The starting design is a 68-residue minibinder that lays two helices against an ADF-H domain-containing protein from Trichoplax. All structures and binding effects here are computed predictions, and none has been measured.

Target sequence: MTSGVTLGENVLSTYDDCQLRHKYKFILFKLNDNKTQIVVEDAVTEGSYEDLLARLPEDDGRFAVYDFQYFTADGGERNKLVLIAWVPDTAKIKVKMVYASSKENLKKELNGIHLHVQATDKDELDKDDILSKLSAGGSK

Starting binder: SSGELTEEDLEEIREDLRIFMEFAEYYRRLARNAKSPEEREFYYRALRDVRREFFEMMARKIRRMRAR

The predicted pose of the binder on its target:
């Protein structure tokens, strides 16, 4: 059994840039090669949700943060951060267990996430479903 | 036949269970040796998430095996 997974040096600063400064539309995180740390894979200033989905590998895990923009019933604009845990069924079981055990650490360290989504296939990451959950639980 | 698990299916399940139990024992050991109640609760939450992931994964796997 390997030791627990930690957050790499730039994870929190990159997330803060996203949360506080709205610098990035989305961030991708992955395990480093020896699976001891979660590291920033990329931080994207301009990109669509579909661009993020296209980056998710078919047989490996990822964490991602996406800045969803939506409008309330009265027309107010909102931006809400969503944390996605991508853990496809085709990933190796050890990978699945490492991502599962790392989720609590990310939740603890990444303040201001409005919705946590775990997905094993891209159908579970439908944009309209996520937006519906954000608006139902948001600015009310 | 439909709905039955083969011996190959059972061996895959047994190996997955071994791997899960190693992770679970690791986190139980970390919780047992935790230096504060907050650290212990953190490890128990990680264990909860590992346990949930395993059982949900296994349920999906068994459904696929039985559908063949």

The site is mainly a helical stretch of the target, from I93 to K108. Binder residues I19, F23, V50, F54 and M57 cover its nonpolar patch around I93, M97 and A100. At the edges, binder R60 and R64 form salt bridges with target D89, R48 pairs with target E104, and Y26 meets the target's N-terminus. Each round mutates the binder and is compared with the current lead, the best design so far, which at first is the starting design.

Round 1. Binder I19, in the first helix, rests against target I93. What's the likely effect of I19L?

Prediction: Likely a large loss in binding. The variant finds no reliable placement on the target. Leucine is just as nonpolar but branches farther from the backbone, so shape probably matters here.

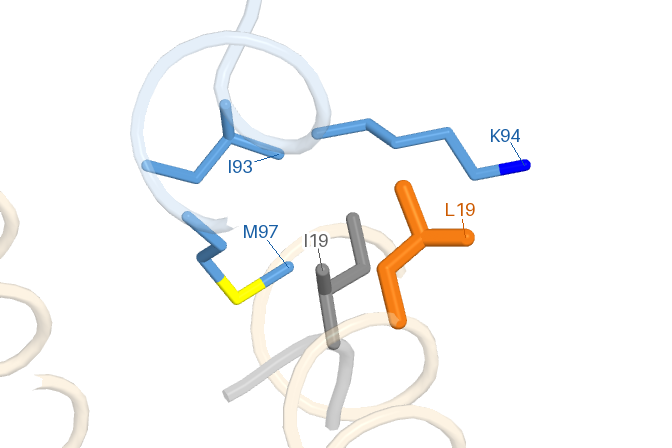
I19L beside target I93, K94 and M97, with the old side chain gray, the new one orange and target residues blue. In every panel, a dashed line is a polar contact in that particular model; some don't hold up in repeat predictions, and the text doesn't count them.

Round 2. Binder I19, F54 and M57 all meet target I93, with F54 also touching M97 and M57 touching K96. If I19E, F54W and M57I were made, would you expect a stronger or weaker binder?

Prediction: Much weaker, with no dependable binding pose. Adding charge and reshaping side chains around one nonpolar patch may spoil the fit, but this round cannot separate the mutations.

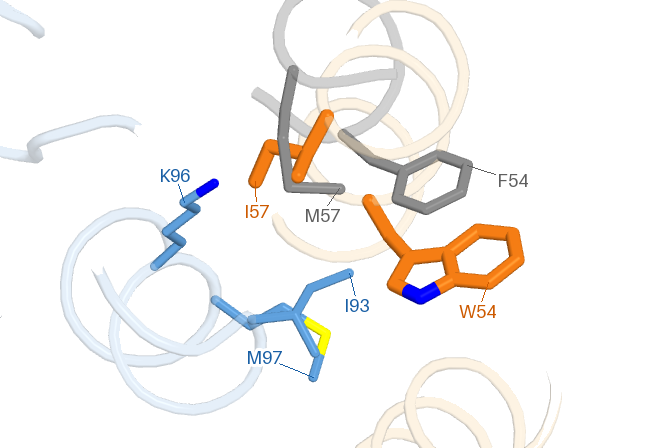
M57I and F54W near target I93, K96 and M97.

Round 3. Binder A46, in the second helix, only grazes target S101 and E104. After A46Y, does the binder attach better than before?

Prediction: No, it attaches far less well, and its position becomes uncertain. A tyrosine ring is probably too large for the space facing the target helix.

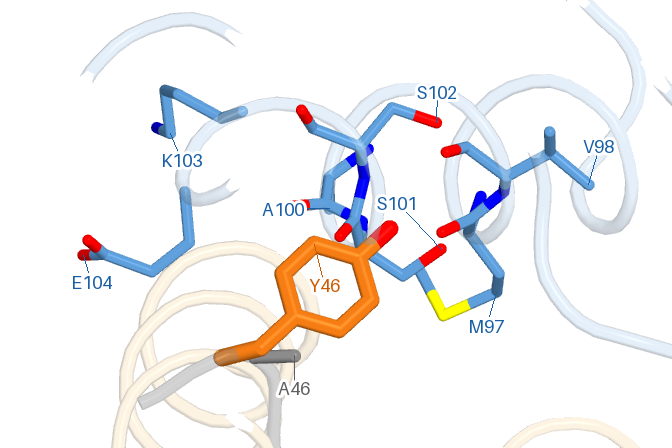
A46Y laid onto the earlier design's pose, near target A100, S101 and E104.

Round 4. Binder Y26 lies against target M1, T2 and S3, Y27 hydrogen-bonds to S101, and R64 pairs with D89. What is the binding consequence of Y26A, Y27L and R64H together?

Prediction: Decline. A26 just brushes S3, L27 touches S3 in place of S101, and H64 makes no lasting contact. Binder R48 also loses its salt bridge. These losses plausibly outweigh new contacts by F23 and V50, though no single mutation can be blamed.

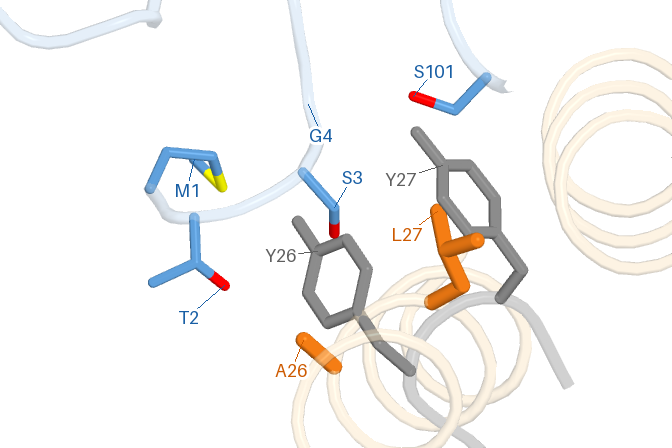
Y27L and Y26A with target M1 to G4 and S101.

Round 5. Binder Y26 covers the target's M1, T2 and S3. Is the effect of Y26D on affinity enhancing, neutral or detrimental?

Prediction: Detrimental. D26 has no steady partner and R48 loses its salt bridge, while target M97 trades binder E53 and F54 for F20 and V50. A short, negatively charged side chain may suit this spot poorly and unsettle the wider interface.

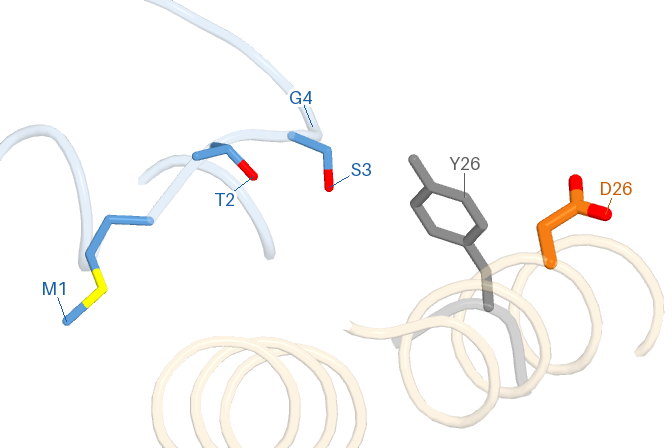
Y26D beside target M1, T2, S3 and G4.

Round 6. Binder R60, late in the second helix, lies against target D89 and forms a salt bridge with it. What's the likely effect of R60L?

Prediction: Likely a large loss in binding, with no convincing pose. Leucine cannot pair with a carboxylate, which suggests that the salt bridge anchors this end of the helix.

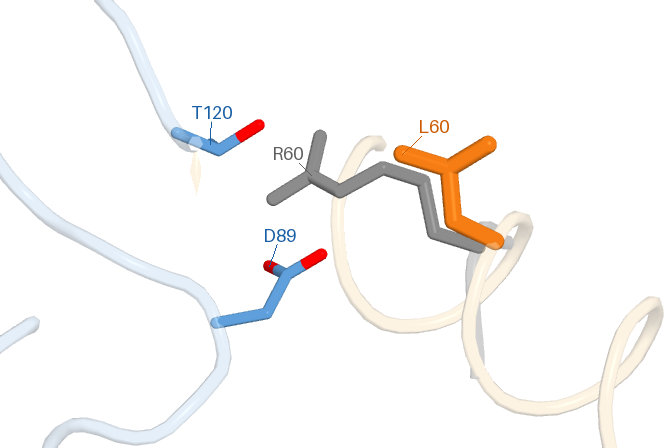
R60L laid onto the earlier design's pose, near target D89 and T120.

Round 7. Binder F20, in the first helix, has only glancing contact with target M97. Would F20L give a stronger or weaker binder?

Prediction: Much weaker. The variant cannot be placed with confidence. So slight a contact does not explain this, although the ring may help hold the binder's helices together.

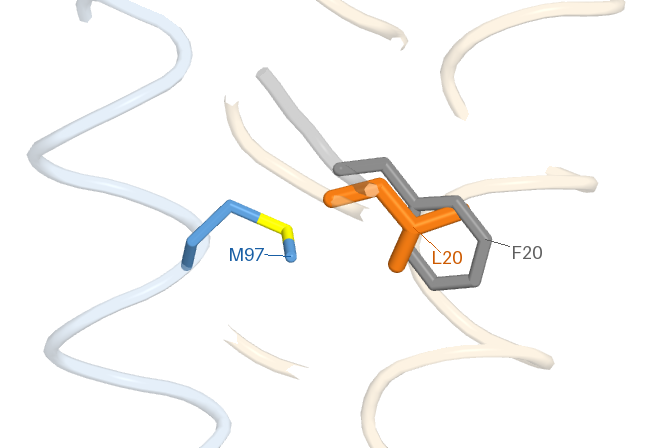
F20L next to target M97.

Round 8. Binder I19 touches target I93, E22 has no regular partner, and Y26 meets M1, T2 and S3. After I19P, E22D and Y26F, does the binder attach better?

Prediction: No, it attaches far less well and has no well-defined pose. Proline tends to break helices and is a natural suspect, but its effect is not isolated.

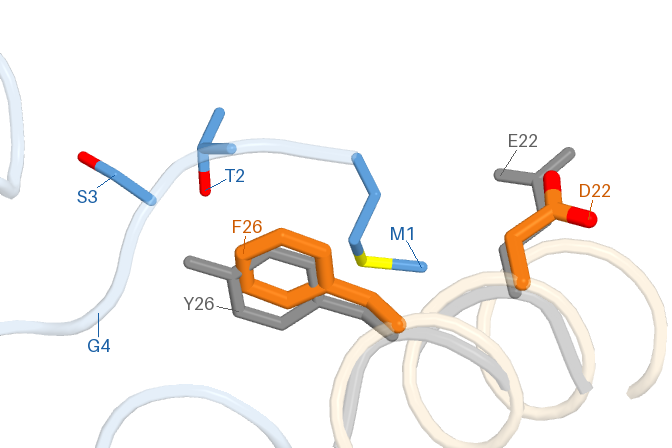
Y26F and E22D laid onto the earlier design's pose, near target M1 to G4.

Round 9. Binder D49, in the second helix, touches target K103 and sits near the like charge of E104. What does D49N do to binding?

Prediction: Improvement. N49 contacts A100 and hydrogen-bonds to E104, and binder R64 settles against D89, although R48 loses its salt bridge. The neutral amide probably helps by removing repulsion while remaining polar. This variant becomes the current lead.

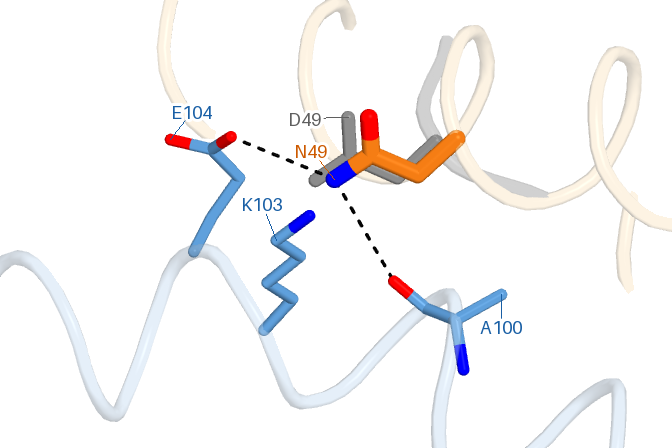
D49N among target A100, K103 and E104.

Round 10. Binder V50 sits against target A100 and S101. Is V50F enhancing, neutral or detrimental to affinity?

Prediction: Strongly detrimental, with no trustworthy placement. Such small target residues let the helices approach closely, and a phenyl ring probably forces them apart.

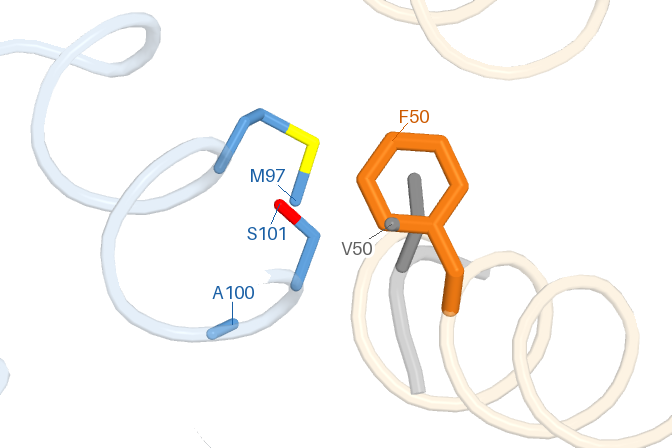
V50F facing target M97, A100 and S101.

Round 11. Binder L30 skims target S3, R45 lies along E104, and V50 meets A100 and S101. What's the likely effect of L30T, R45Y and V50L?

Prediction: Likely a large loss in binding. T30 loses touch with the target and Y45 only brushes E104. L50 adds contact with M97 and binder E53 gains a salt bridge to K103, but E53 leaves K96 and M97, and N49 leaves A100. Crowding at position 50 would agree with V50F, though the other mutations may contribute.

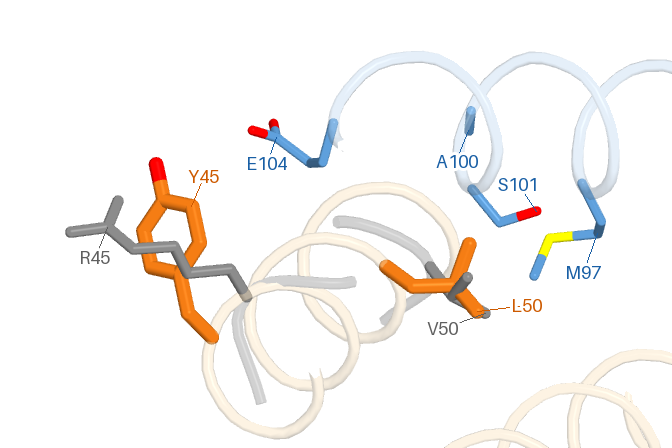
V50L and R45Y with target M97, A100, S101 and E104.

Round 12. Binder A46 is in marginal contact with target S101 and E104, M57 rests on I93 and K96, and R63 has no steady partner. Would A46V, M57Y and R63A make a stronger or weaker binder?

Prediction: Stronger. V46 fits against S101 and E104, Y57 keeps I93 and K96 while reaching D89, and A63 stays clear. Binder E53 gains a salt bridge to K103, while D16 leaves I93 and N49 lets go of A100 and E104. Fuller packing may explain the gain, but credit belongs to the set. All three mutations join D49N in the current lead.

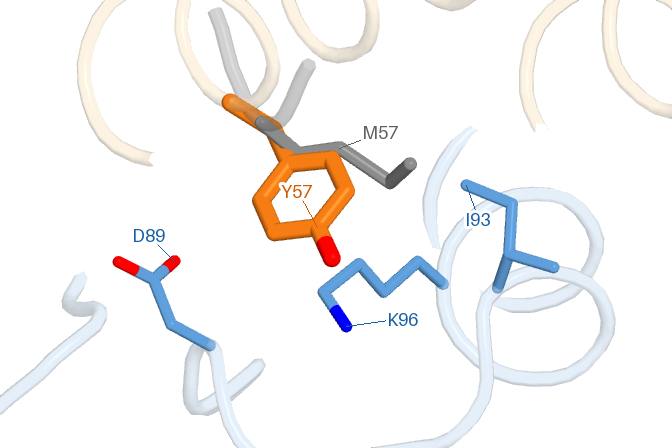
M57Y beside target D89, I93 and K96.

Round 13. Binder E53 now touches target A100 and pairs with K103. After E53V, does the binder attach better?

Prediction: Yes, it attaches better. V53 gives up the salt bridge but contacts both M97 and A100. A compact, uncharged side chain probably suits this nonpolar surface better than a carboxylate, which is costly to remove from water. E53V is carried forward in the current lead.

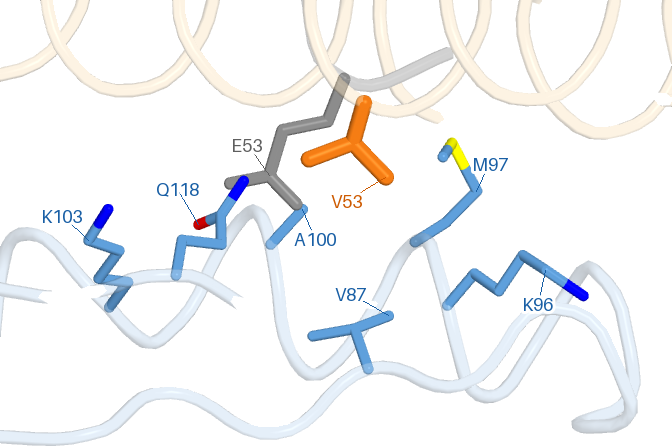
E53V with target M97, A100, K103 and Q118.

Round 14. In the current lead, binder Y26 rests on target S3. What change in binding follows Y26H?

Prediction: None. H26 keeps the S3 contact, so a smaller polar ring seems adequate at this edge. The lead retains Y26.

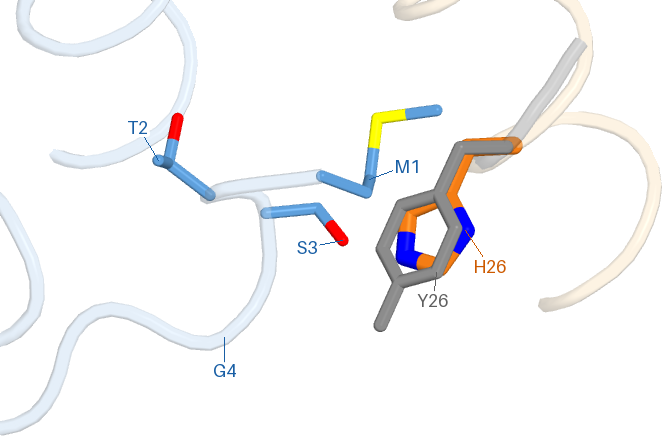
Y26H near target M1, T2, S3 and G4.

Round 15. Binder Y26 touches target S3, V53 meets M97 and A100, and Y57 spans D89, I93 and K96. Are Y26R, V53T and Y57F together enhancing, neutral or detrimental?

Prediction: Neutral. R26 makes no stable contact, T53 keeps valine's partners and hydrogen-bonds to Q118, and F57 loses only D89. The contacts given up appear dispensable here, although gains and losses could cancel. The lead is unchanged.

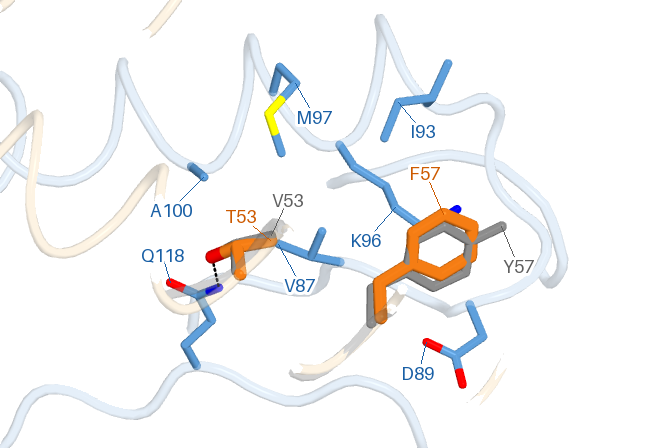
V53T and Y57F with target D89, I93, K96, M97, A100 and Q118.

Round 16. Binder P37, at the start of the second helix, has no lasting contact with the target. What's the likely effect of P37R?

Prediction: Likely no real change. R37 finds no partner either, presumably because it is too far away. The lead keeps P37.

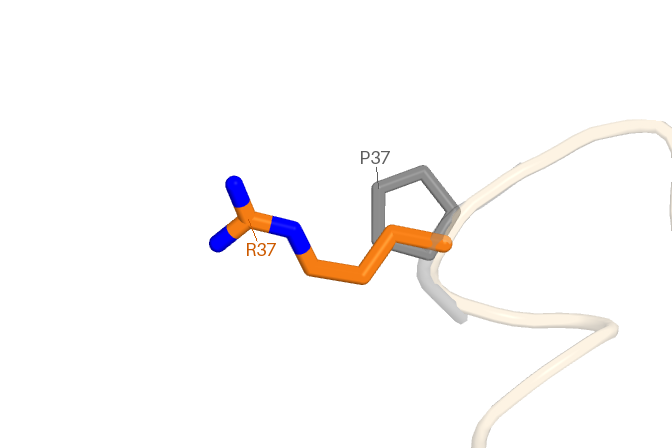
P37R, with no target residue close enough to be drawn.

Round 17. Binder I19 now lies against target I93 and K94. Would I19E alone give a stronger or weaker binder?

Prediction: Much weaker. E19 touches K94 but loses I93, and binder F54 loses M97, despite added contacts by F23 and V50. A nearby lysine apparently cannot compensate for placing a charge against a nonpolar patch.

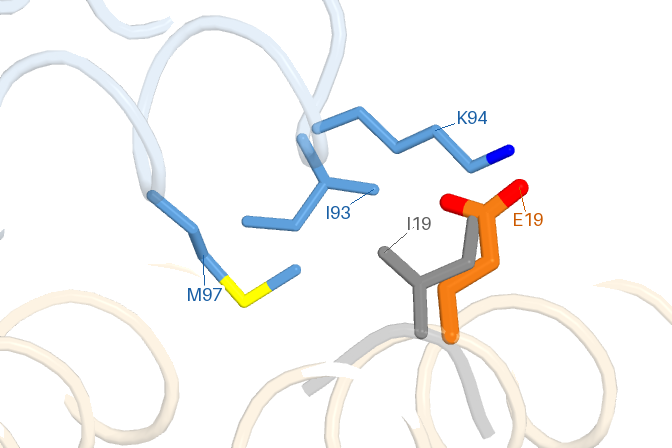
E19 replacing I19 near target I93, K94 and M97.

Round 18. Binder I19 contacts target I93 and K94. After I19V, does the binder attach better?

Prediction: No, about as before. V19 keeps both partners. Valine, like isoleucine and unlike leucine, branches next to the backbone, which may be the shape this position needs. The lead keeps I19.

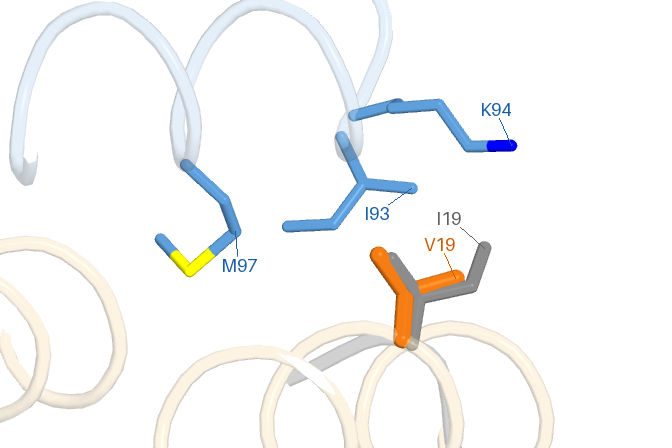
I19V beside target I93, K94 and M97.

Round 19. Binder V53 sits on target M97 and A100. What change in binding follows V53T alone?

Prediction: None. T53 keeps both contacts and hydrogen-bonds to Q118, while binder R60 lies less closely against D89. Threonine shares valine's shape, and its new bond may only repay the cost of burying a hydroxyl. The lead keeps V53.

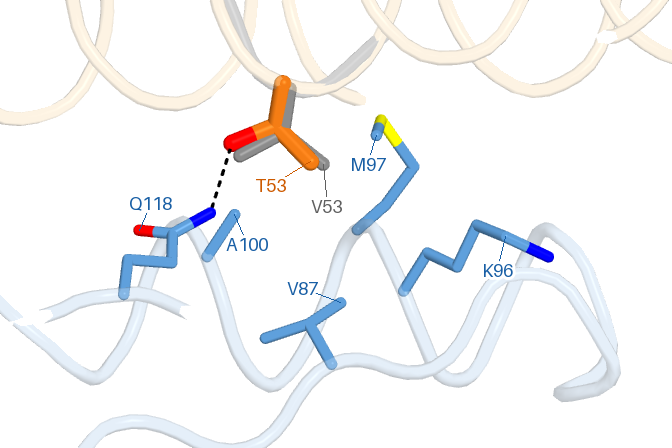
V53T with target M97, A100 and Q118.

The best design overall is the lead from round 13, carrying A46V, D49N, E53V, M57Y and R63A. It is predicted to bind far better than the starting design, and its interface is modelled with confidence.

Final binder: SSGELTEEDLEEIREDLRIFMEFAEYYRRLARNAKSPEEREFYYRVLRNVRRVFFEYMARKIARMRAR

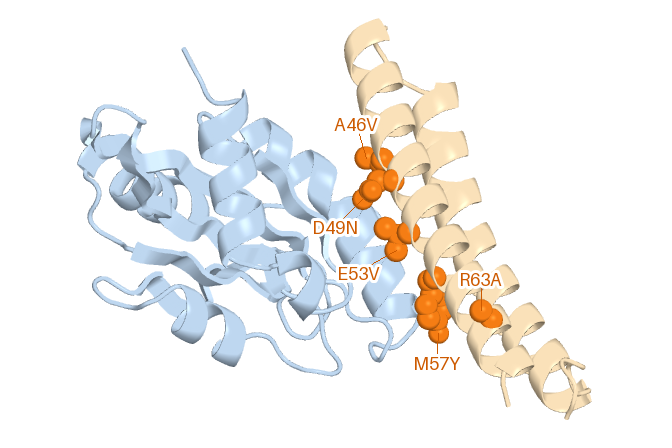
The final complex, with the target pale blue, the binder pale orange and side chains that differ from the start as orange spheres.

The predictions favor a closely fitted nonpolar center over target I93, M97, V98 and A100. Binder position 19 does best with isoleucine or valine, beside the rings of F20, F23 and F54. Facing the target helix, they favor small side chains: valine at 46 and 50, and valine or threonine at 53. An aromatic ring at 57 fits over target I93 and K96, though it and V46 were only tried alongside other mutations.

At the edges, they favor arginine at binder position 60, joined by R64, against target D89. Near target E104 they favor neutral N49, which in the final model hydrogen-bonds to the backbone of A100, while binder R45 pairs with E104. Position 26 has some latitude, and arginine at 37 makes little difference. The predictions advise against acidic residues at binder positions 19, 26, 49 and 53, large rings at 46 and 50, and leucine at 19, 20 or 60.